Designing a minibinder for an Algoriphagus HTH cro/C1-type domain-containing protein

Target sequence: MEKHDERIIKGKISLFLSAKIEADNETKKRLAKEGKAIPTGLNFEFKELAYNSEVRKATISDIIQCKTSAKLSTILKCLKALDMTFPKFAEEFDNISANEALEQYKKLRAKDE

Starting binder sequence: GEDEDEYELAFAFSDEDDAKEVKKEFKKKFGKVKASLSDNQLIVTVPDDDVLLFQVLVFMSAMMKKFGSALSIEQQLEEILAEDQ

In silico complex, binder last:
């Protein structure tokens, strides 16, 4: 069985990355509706985040689905692609509650329980 | 060295007293992780354990915010990325 702390961390990373991709997806939709070009570096789907971070799409997908723990190097590559500093990430990470994180993990890994 | 799978991280604070206070709080939370002082720097040696390393970095980000760190954590992180090529 996976440790309680590891499940919380997986859930928080999943929620964090999902929220960033969704925000960029909403930006893409708004720009498309306005007839404007989609800027380079926008991370609106797993493929774009993977490309911009130089991480495999499967690795991004596995992390967001809570299948694997993200290596620190992978997180740092994602933060660079998201134009985020580690302190800002750490602040957002800490703002996600343990309950929210466990709920995310459980939702995504219910079949493995 | 023989322990190349450990991360030695150095965090500089405005003065030695701030570094001492951070070390005190660090040892409360991470009692098994080596921590030492060198002037205004807190030097920690973190085992190659992604969960623990992540927790240490989040903690140190909070301490740097609280005590007005003299150095950016990003410099330490860039060295980690260069080593993981």
């Amino acid at each position: 069985m996976e440790k309680h702390d590891e499940r919380i961390i997986k859930g928080k990373i999943s929620l964090f990355l999902s929220a960033k991709i969704e925000a960029d997806n909403e930006t893409k939709k708004r720009l498309a509706k306005e007839g404007k070009a989609i800027p380079t570096g926008l991370n609106f789907e797993f493929k774009e985040l993977a490309y911009n971070s130089e991480v495999r799409k499967a690795t991004i997908s596995d992390i967001i689905q809570c299948k694997t723990s993200a290596k620190l190097s992978t997180i740092l590559k994602c933060l660079k692609a998201l134009d985020m500093t580690f302190p800002k990430f750490a602040e957002e990470f800490d703002n996600i509650s343990a309950n929210e994180a466990l709920e995310q993990y459980k939702k995504l890994r219910a079949k493995d329980e | 060295g023989e322990d190349e799978d450990e991360y030695e991280l150095a965090f500089a604070f405005s003065d030695e007293d701030d570094a001492k206070e951070v070390k005190k709080e660090f040892k409360k939370k991470f009692g098994k992780v080596k921590a030492s002082l060198s002037d205004n720097q807190l030097i920690v040696t973190v085992p190659d354990d992604d969960v623990l390393l992540f927790q240490v970095l989040v903690f140190m980000s909070a301490m740097m915010k609280k005590f007005g760190s003299a150095l950016s954590i990003e410099q330490q992180l860039e060295e980690i990325l260069a080593e993981d090529q």

All structures and binding effects described here are computed predictions, and none has been measured.

Step 1. The starting binder, our first working design, receives F54→Y/I73→V/E74→V. F54, in its second helix, lies against target I9, I75 and F89. In its third helix, I73 touches target F86 and P87, while E74 touches target T85 and hydrogen-bonds to the F86 backbone. Predicted affinity falls, and the changes are dropped. The variant cannot be placed reliably on the target. A hydroxyl in greasy surroundings, a shorter side chain at 73 or the loss of glutamate's hydrogen bond could each be responsible.

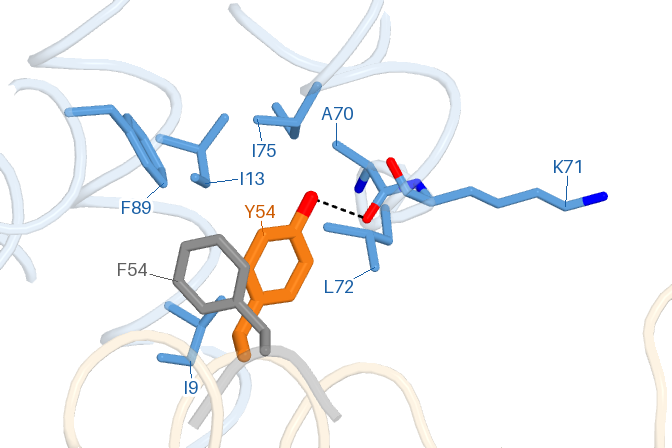
F54→Y beside target I9, L72, I75 and F89, with the old side chain gray, the new one orange and target residues blue. In every panel, a dashed line is a polar contact in that particular model; the text follows the consensus of the predictions, so the two can differ.

Step 2. F54→D alters only the binder ring that rests on target I9, I75 and F89. The variant is predicted to bind far more weakly and is discarded. No dependable bound arrangement emerges. Aspartate removes a broad nonpolar surface and brings a charge that is costly to strip of water, so this patch probably needs a hydrophobic partner.

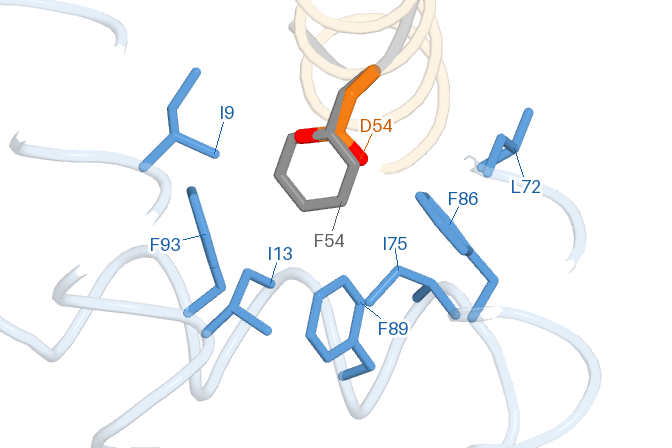
F54→D, overlaid on the working design's pose, with target I9, I75, F86, F89 and F93.

Step 3. In D50→W/Q55→I/E74→H, binder D50 only grazes target A70 and K71, and Q55 brushes target D5 and I9. E74 supplies the hydrogen bond to the target F86 backbone. The set ranks lower, leaving the working design as it was. Its position on the target is uncertain, so new contacts cannot be read. Adding hydrophobic bulk at the rim may be unhelpful, but replacing E74 could equally explain the result.

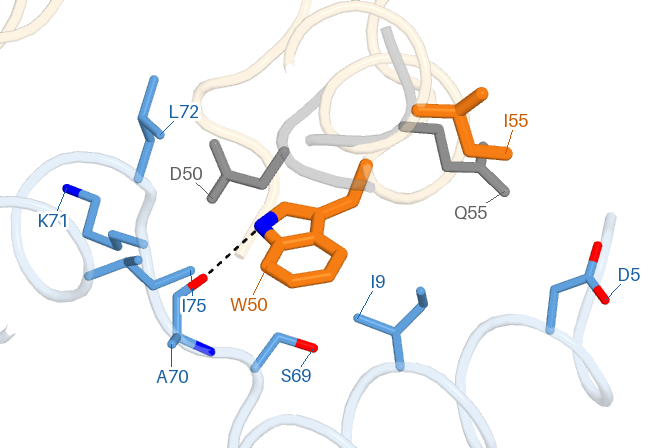
D50→W and Q55→I near target D5, I9, A70 and K71.

Step 4. V58→G removes a side chain in the binder's second helix that nestles against target A90 and F93. The modelled interaction gets weaker, so valine stays. The prediction does not settle on a trustworthy complex. Glycine probably leaves a gap at the interface, and its flexibility may also loosen the helix.

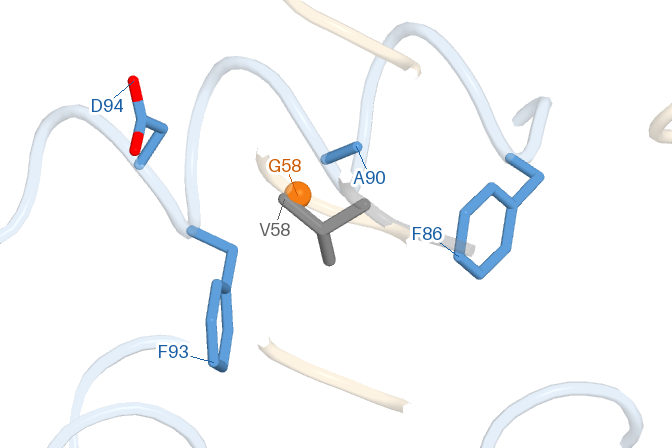
V58→G with target F86, A90, F93 and D94.

Step 5. A62→L enlarges a residue one turn further along the same helix, where alanine makes no consistent contact with the target. Predicted affinity rises, and the variant becomes the working design. L62 reaches target A90, E91 and D94. Binder K65 now also leans on target E91, although binder L53 loses touch with target L72. Leucine seems to fill space that alanine cannot reach. Even acidic neighbors can offer it some packing, through the carbon portions of their side chains.

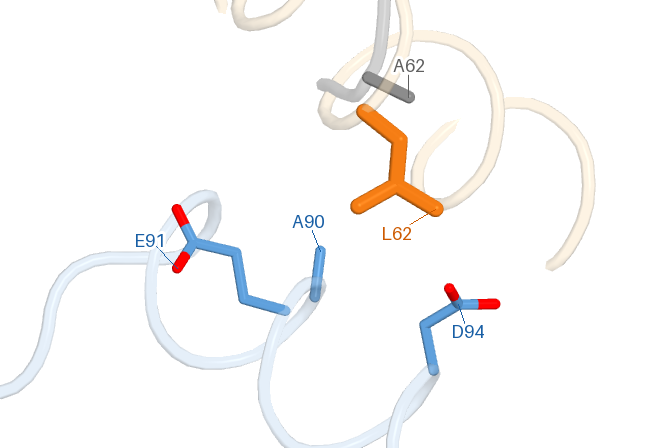
A62→L beside target A90, E91 and D94.

Step 6. Next comes D50→Q/Q55→Y/E74→Y. In the working design, D50 has no lasting target contact, Q55 touches target I9, and E74 touches target P87. The combination is expected to hurt and is set aside. The tyrosines keep the same partners as the residues they replace, while Q50 merely skims target K71, L72 and S73. Binder L53 and F54 gain contacts, but V51, L62 and L77 lose theirs with target E6, E91 and L76, respectively. The larger rings may disturb the fit without finding new surface.

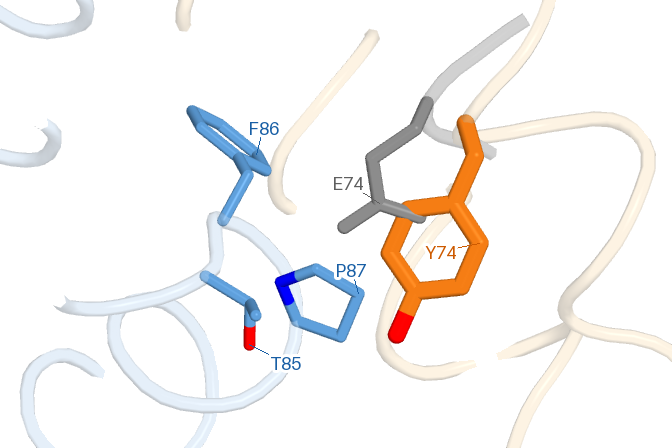
E74→Y beside target T85, F86 and P87.

Step 7. V51→L lengthens a side chain near the start of the binder's second helix, where valine meets target E6 and I9. The variant is predicted to bind more tightly and takes over as the working design. L51 has the same partners, but neighboring D50 now rests against target K71 and L72 and hydrogen-bonds to the L72 backbone. Binder V58 and S61 lose contact with target F93 and F86, respectively. Leucine's longer reach and greater preference for helices may seat this end of the helix better.

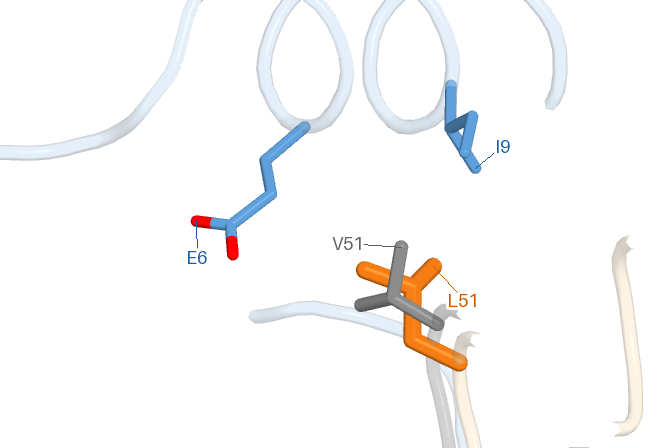
V51→L with target E6 and I9.

Step 8. L51→A/F54→Y/L77→Q changes three hydrophobic binder residues. L51 touches target E6 and I9, F54 sits among target I9, I75, F86, F89 and F93, and L77, in the third helix, covers target L76 and F86. Predicted affinity falls sharply, and none of the changes is kept. No reliable placement is found. Shrinking one side chain and adding polar groups to the others plausibly erodes the hydrophobic center of the interface, though their separate effects are unknown.

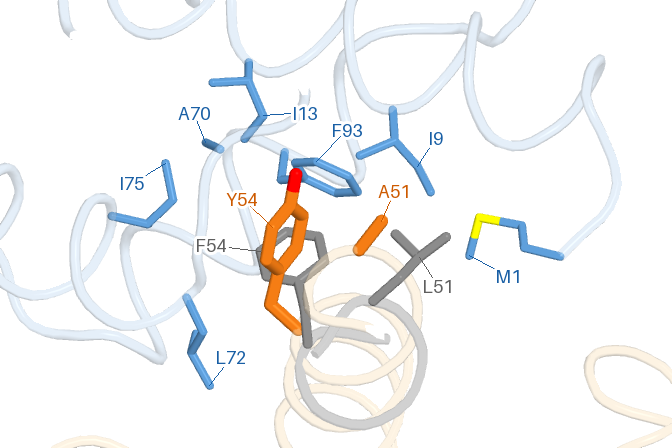
F54→Y and L51→A near target I9, I13, L72, I75 and F93.

Step 9. F54→P/L77→G/L81→Q again involves F54 in its hydrophobic cluster and L77 over target L76 and F86, this time with binder L81, which contacts target S73, L76 and K77. The modelled interaction gets much weaker, and the working design stands. The binder shifts on the target. P54 retains only target I75, G77 and Q81 have no stable partners, and binder D50 and D84 lose their hydrogen bonds. New contacts from binder V58 and S61 do not compensate. Besides removing nonpolar surface, proline and glycine probably destabilize the helices that present it.

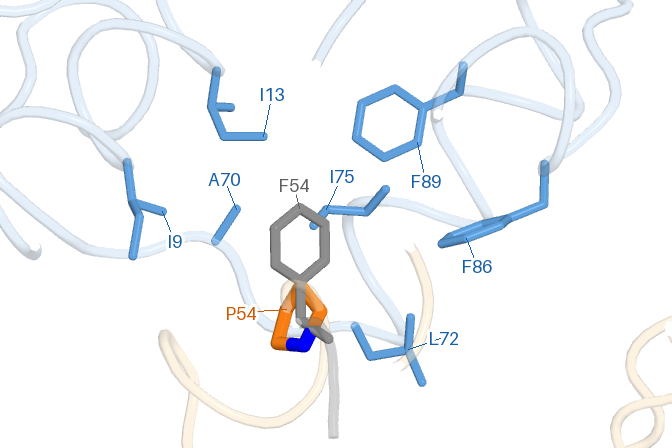
F54→P with target I9, I75, F86 and F89.

Step 10. In L57→A/K65→I/L81→I, binder L57 touches target L72 and F86, K65 forms a salt bridge with target E91, and L81 lies against target S73, L76 and K77. The variant ranks higher, and all three changes enter the working design. A57 keeps only target F86. I65 gives up the salt bridge but packs against target P87 and E91, while I81 trades target K77 for L72. Binder D84 lets go of target S73, and D50 loses its packing against target L72. The isoleucines may fit well enough to outweigh these losses, since exposed salt bridges often contribute little, but no single change can be credited.

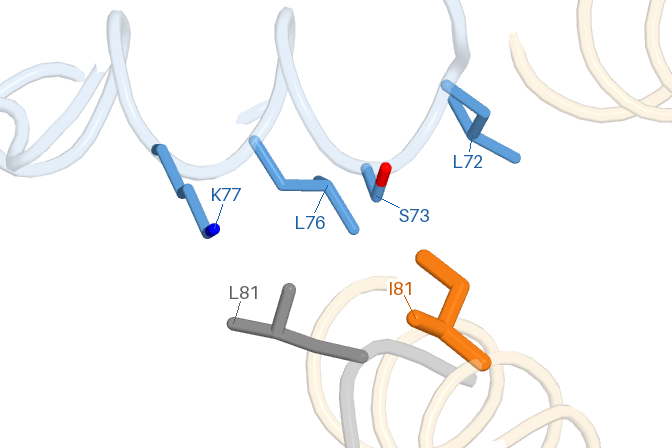
L81→I beside target L72, S73, L76 and K77.

Step 11. S61→G strips a small side chain from the binder's second helix, where it touches target P87. The change is expected to hurt, so serine remains. G61 makes only glancing contact with target F86, P87 and A90. Further away, binder D50 loses its hydrogen bond and F54 loses target I75 and F86. As at position 58, glycine may cost both local packing and helix stability.

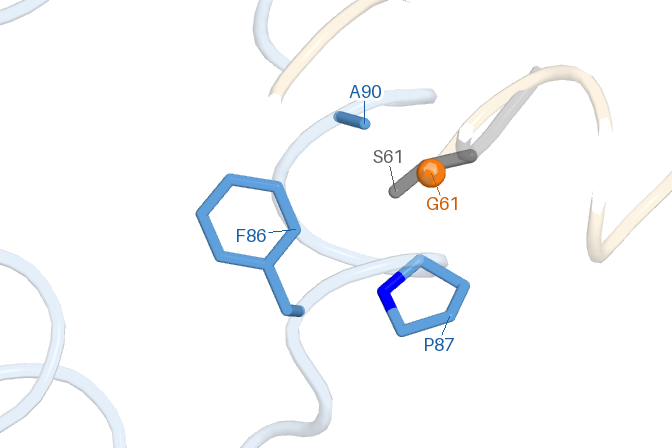
S61→G with target F86, P87 and A90.

Step 12. S72→L alters a binder loop residue that has no regular contact with the target. The variant is predicted to bind much more weakly and is not retained. Leucine does not engage the target either, so contacts do not explain the drop. Serine might help shape the loop leading into the third helix, but that is conjecture.

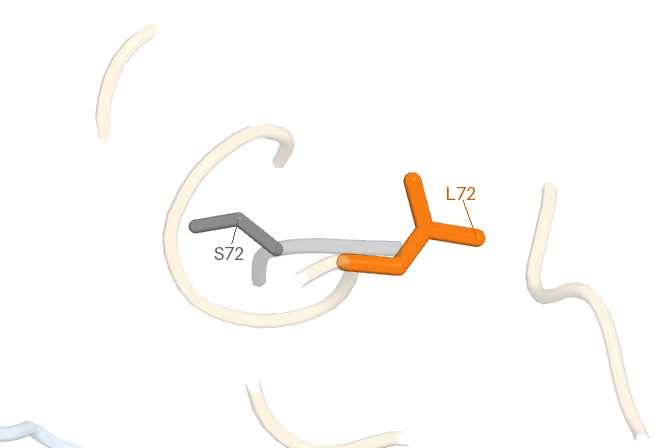
S72→L in the binder, with no target residue near enough to draw.

Step 13. F11→L/V56→A/S72→L combines that loop change with changes in the binder's first strand and second helix. None of the original residues consistently touches the target. Predicted affinity falls, though less than with S72→L alone, and the set is dropped. The replacements also stay clear of the target. Binder S61 and M64 gain contacts, while D50 loses its hydrogen bond and F54 loses target I75 and F86. The effect is presumably indirect, perhaps through the binder's internal packing.

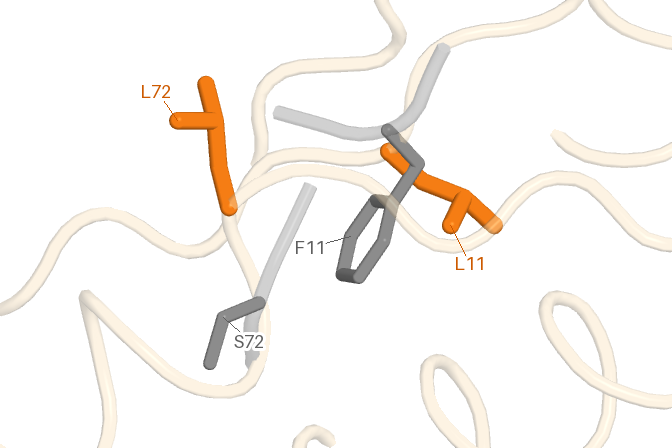
F11→L and S72→L in the binder, with no target residue close enough to show.

Step 14. L62→Y puts an aromatic ring where the binder's leucine meets target A90 and D94. The variant ranks far lower, and leucine is kept. Y62 touches D94 but no longer A90. Binder A57, S61 and I80 pick up contacts, while D50, L53 and F54 each lose one. Taken with step 5, this suggests a site of limited size, with alanine too short to fill it and tyrosine too bulky or rigid to fit.

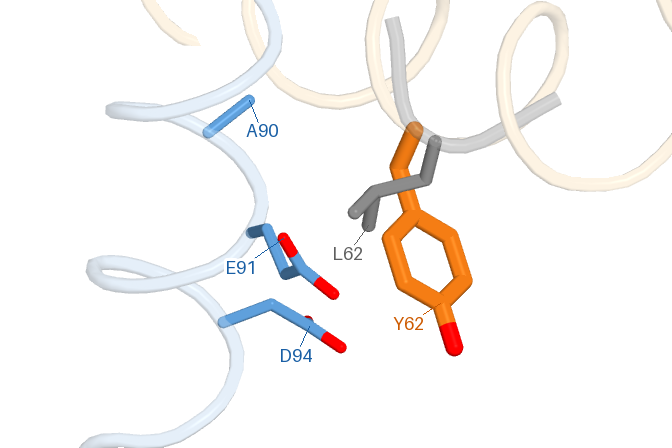
L62→Y beside target A90, E91 and D94.

Step 15. D18→E lengthens an acidic side chain in the binder's first helix, where it has no steady partner on the target. The modelled interaction gets weaker, so aspartate stays. Glutamate has no such partner either, and the contacts offer no explanation.

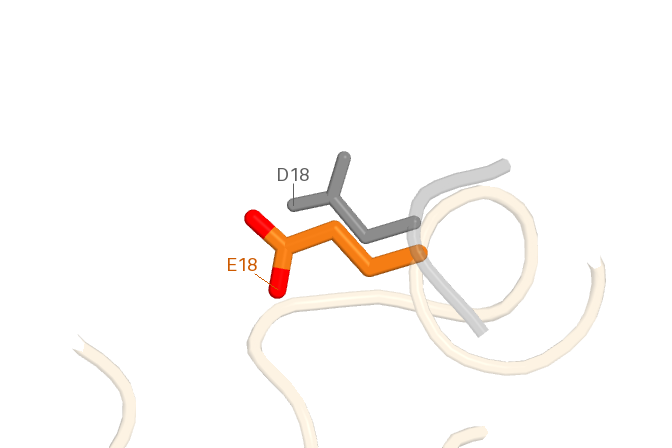
D18→E in the binder, with no target residue within drawing range.

Step 16. D50→Q/L53→V/I65→Q spans the binder's second helix. D50 hydrogen-bonds to the backbone of target L72, L53 leans on that same residue, and I65 touches target P87 and E91. Predicted affinity falls steeply, and the working design is unchanged. Q50 touches target K71 without the old hydrogen bond, and V53 hardly reaches L72. Q65 contacts P87 and hydrogen-bonds to its backbone, but leaves E91. Among other rearrangements, binder F54 trades target F86 for L72. The new bond probably cannot repay the losses at both ends of the helix, though the blame cannot be divided.

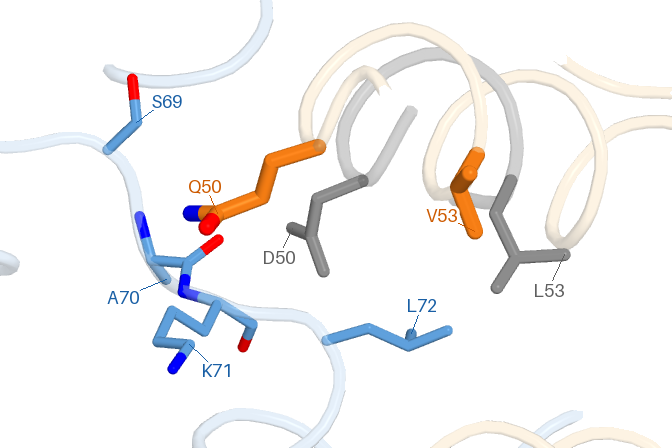
D50→Q and L53→V near target A70, K71 and L72.

The best design overall is the one from step 10, carrying V51→L/L57→A/A62→L/K65→I/L81→I. It ranks far above the starting binder, and its predicted interface is a confident one.

Final binder sequence: GEDEDEYELAFAFSDEDDAKEVKKEFKKKFGKVKASLSDNQLIVTVPDDDLLLFQVAVFMSLMMIKFGSALSIEQQLEEIIAEDQ

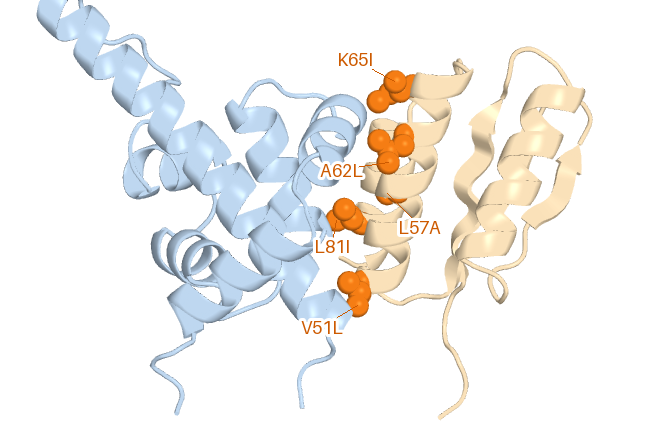
The whole final complex, with the target pale blue, the binder pale orange and side chains that differ from the start as orange spheres.

For this target, the predictions favor a largely hydrophobic face built from the binder's second and third helices. At its center, phenylalanine at binder position 54 meets target I9, I75, F86, F89 and F93. Binder V58 covers target F86 and F93, L77 covers target L76 and F86, and L53 rests on target L72.

Around that center, medium-sized aliphatic side chains are favored. Leucines at binder position 51, against target E6, and 62, against target A90 and D94, each improve predicted affinity on their own. Isoleucines at 65, against target P87 and E91, and 81, against target L72, S73 and L76, are supported only together with alanine at 57.

Binder D50 and E74 hydrogen-bond to the backbone of target L72 and F86, respectively, and binder E78 forms a salt bridge with target K80. These look worth keeping, although D50 and E74 are replaced only alongside other changes and E78 is untested.

The predictions argue against a charge at binder position 54, glycine at 58 or 61, tyrosine at 62, and combinations that shrink the central hydrophobic residues or make them polar. They also favor leaving binder S72 and D18 alone, even though neither has a steady contact with the target.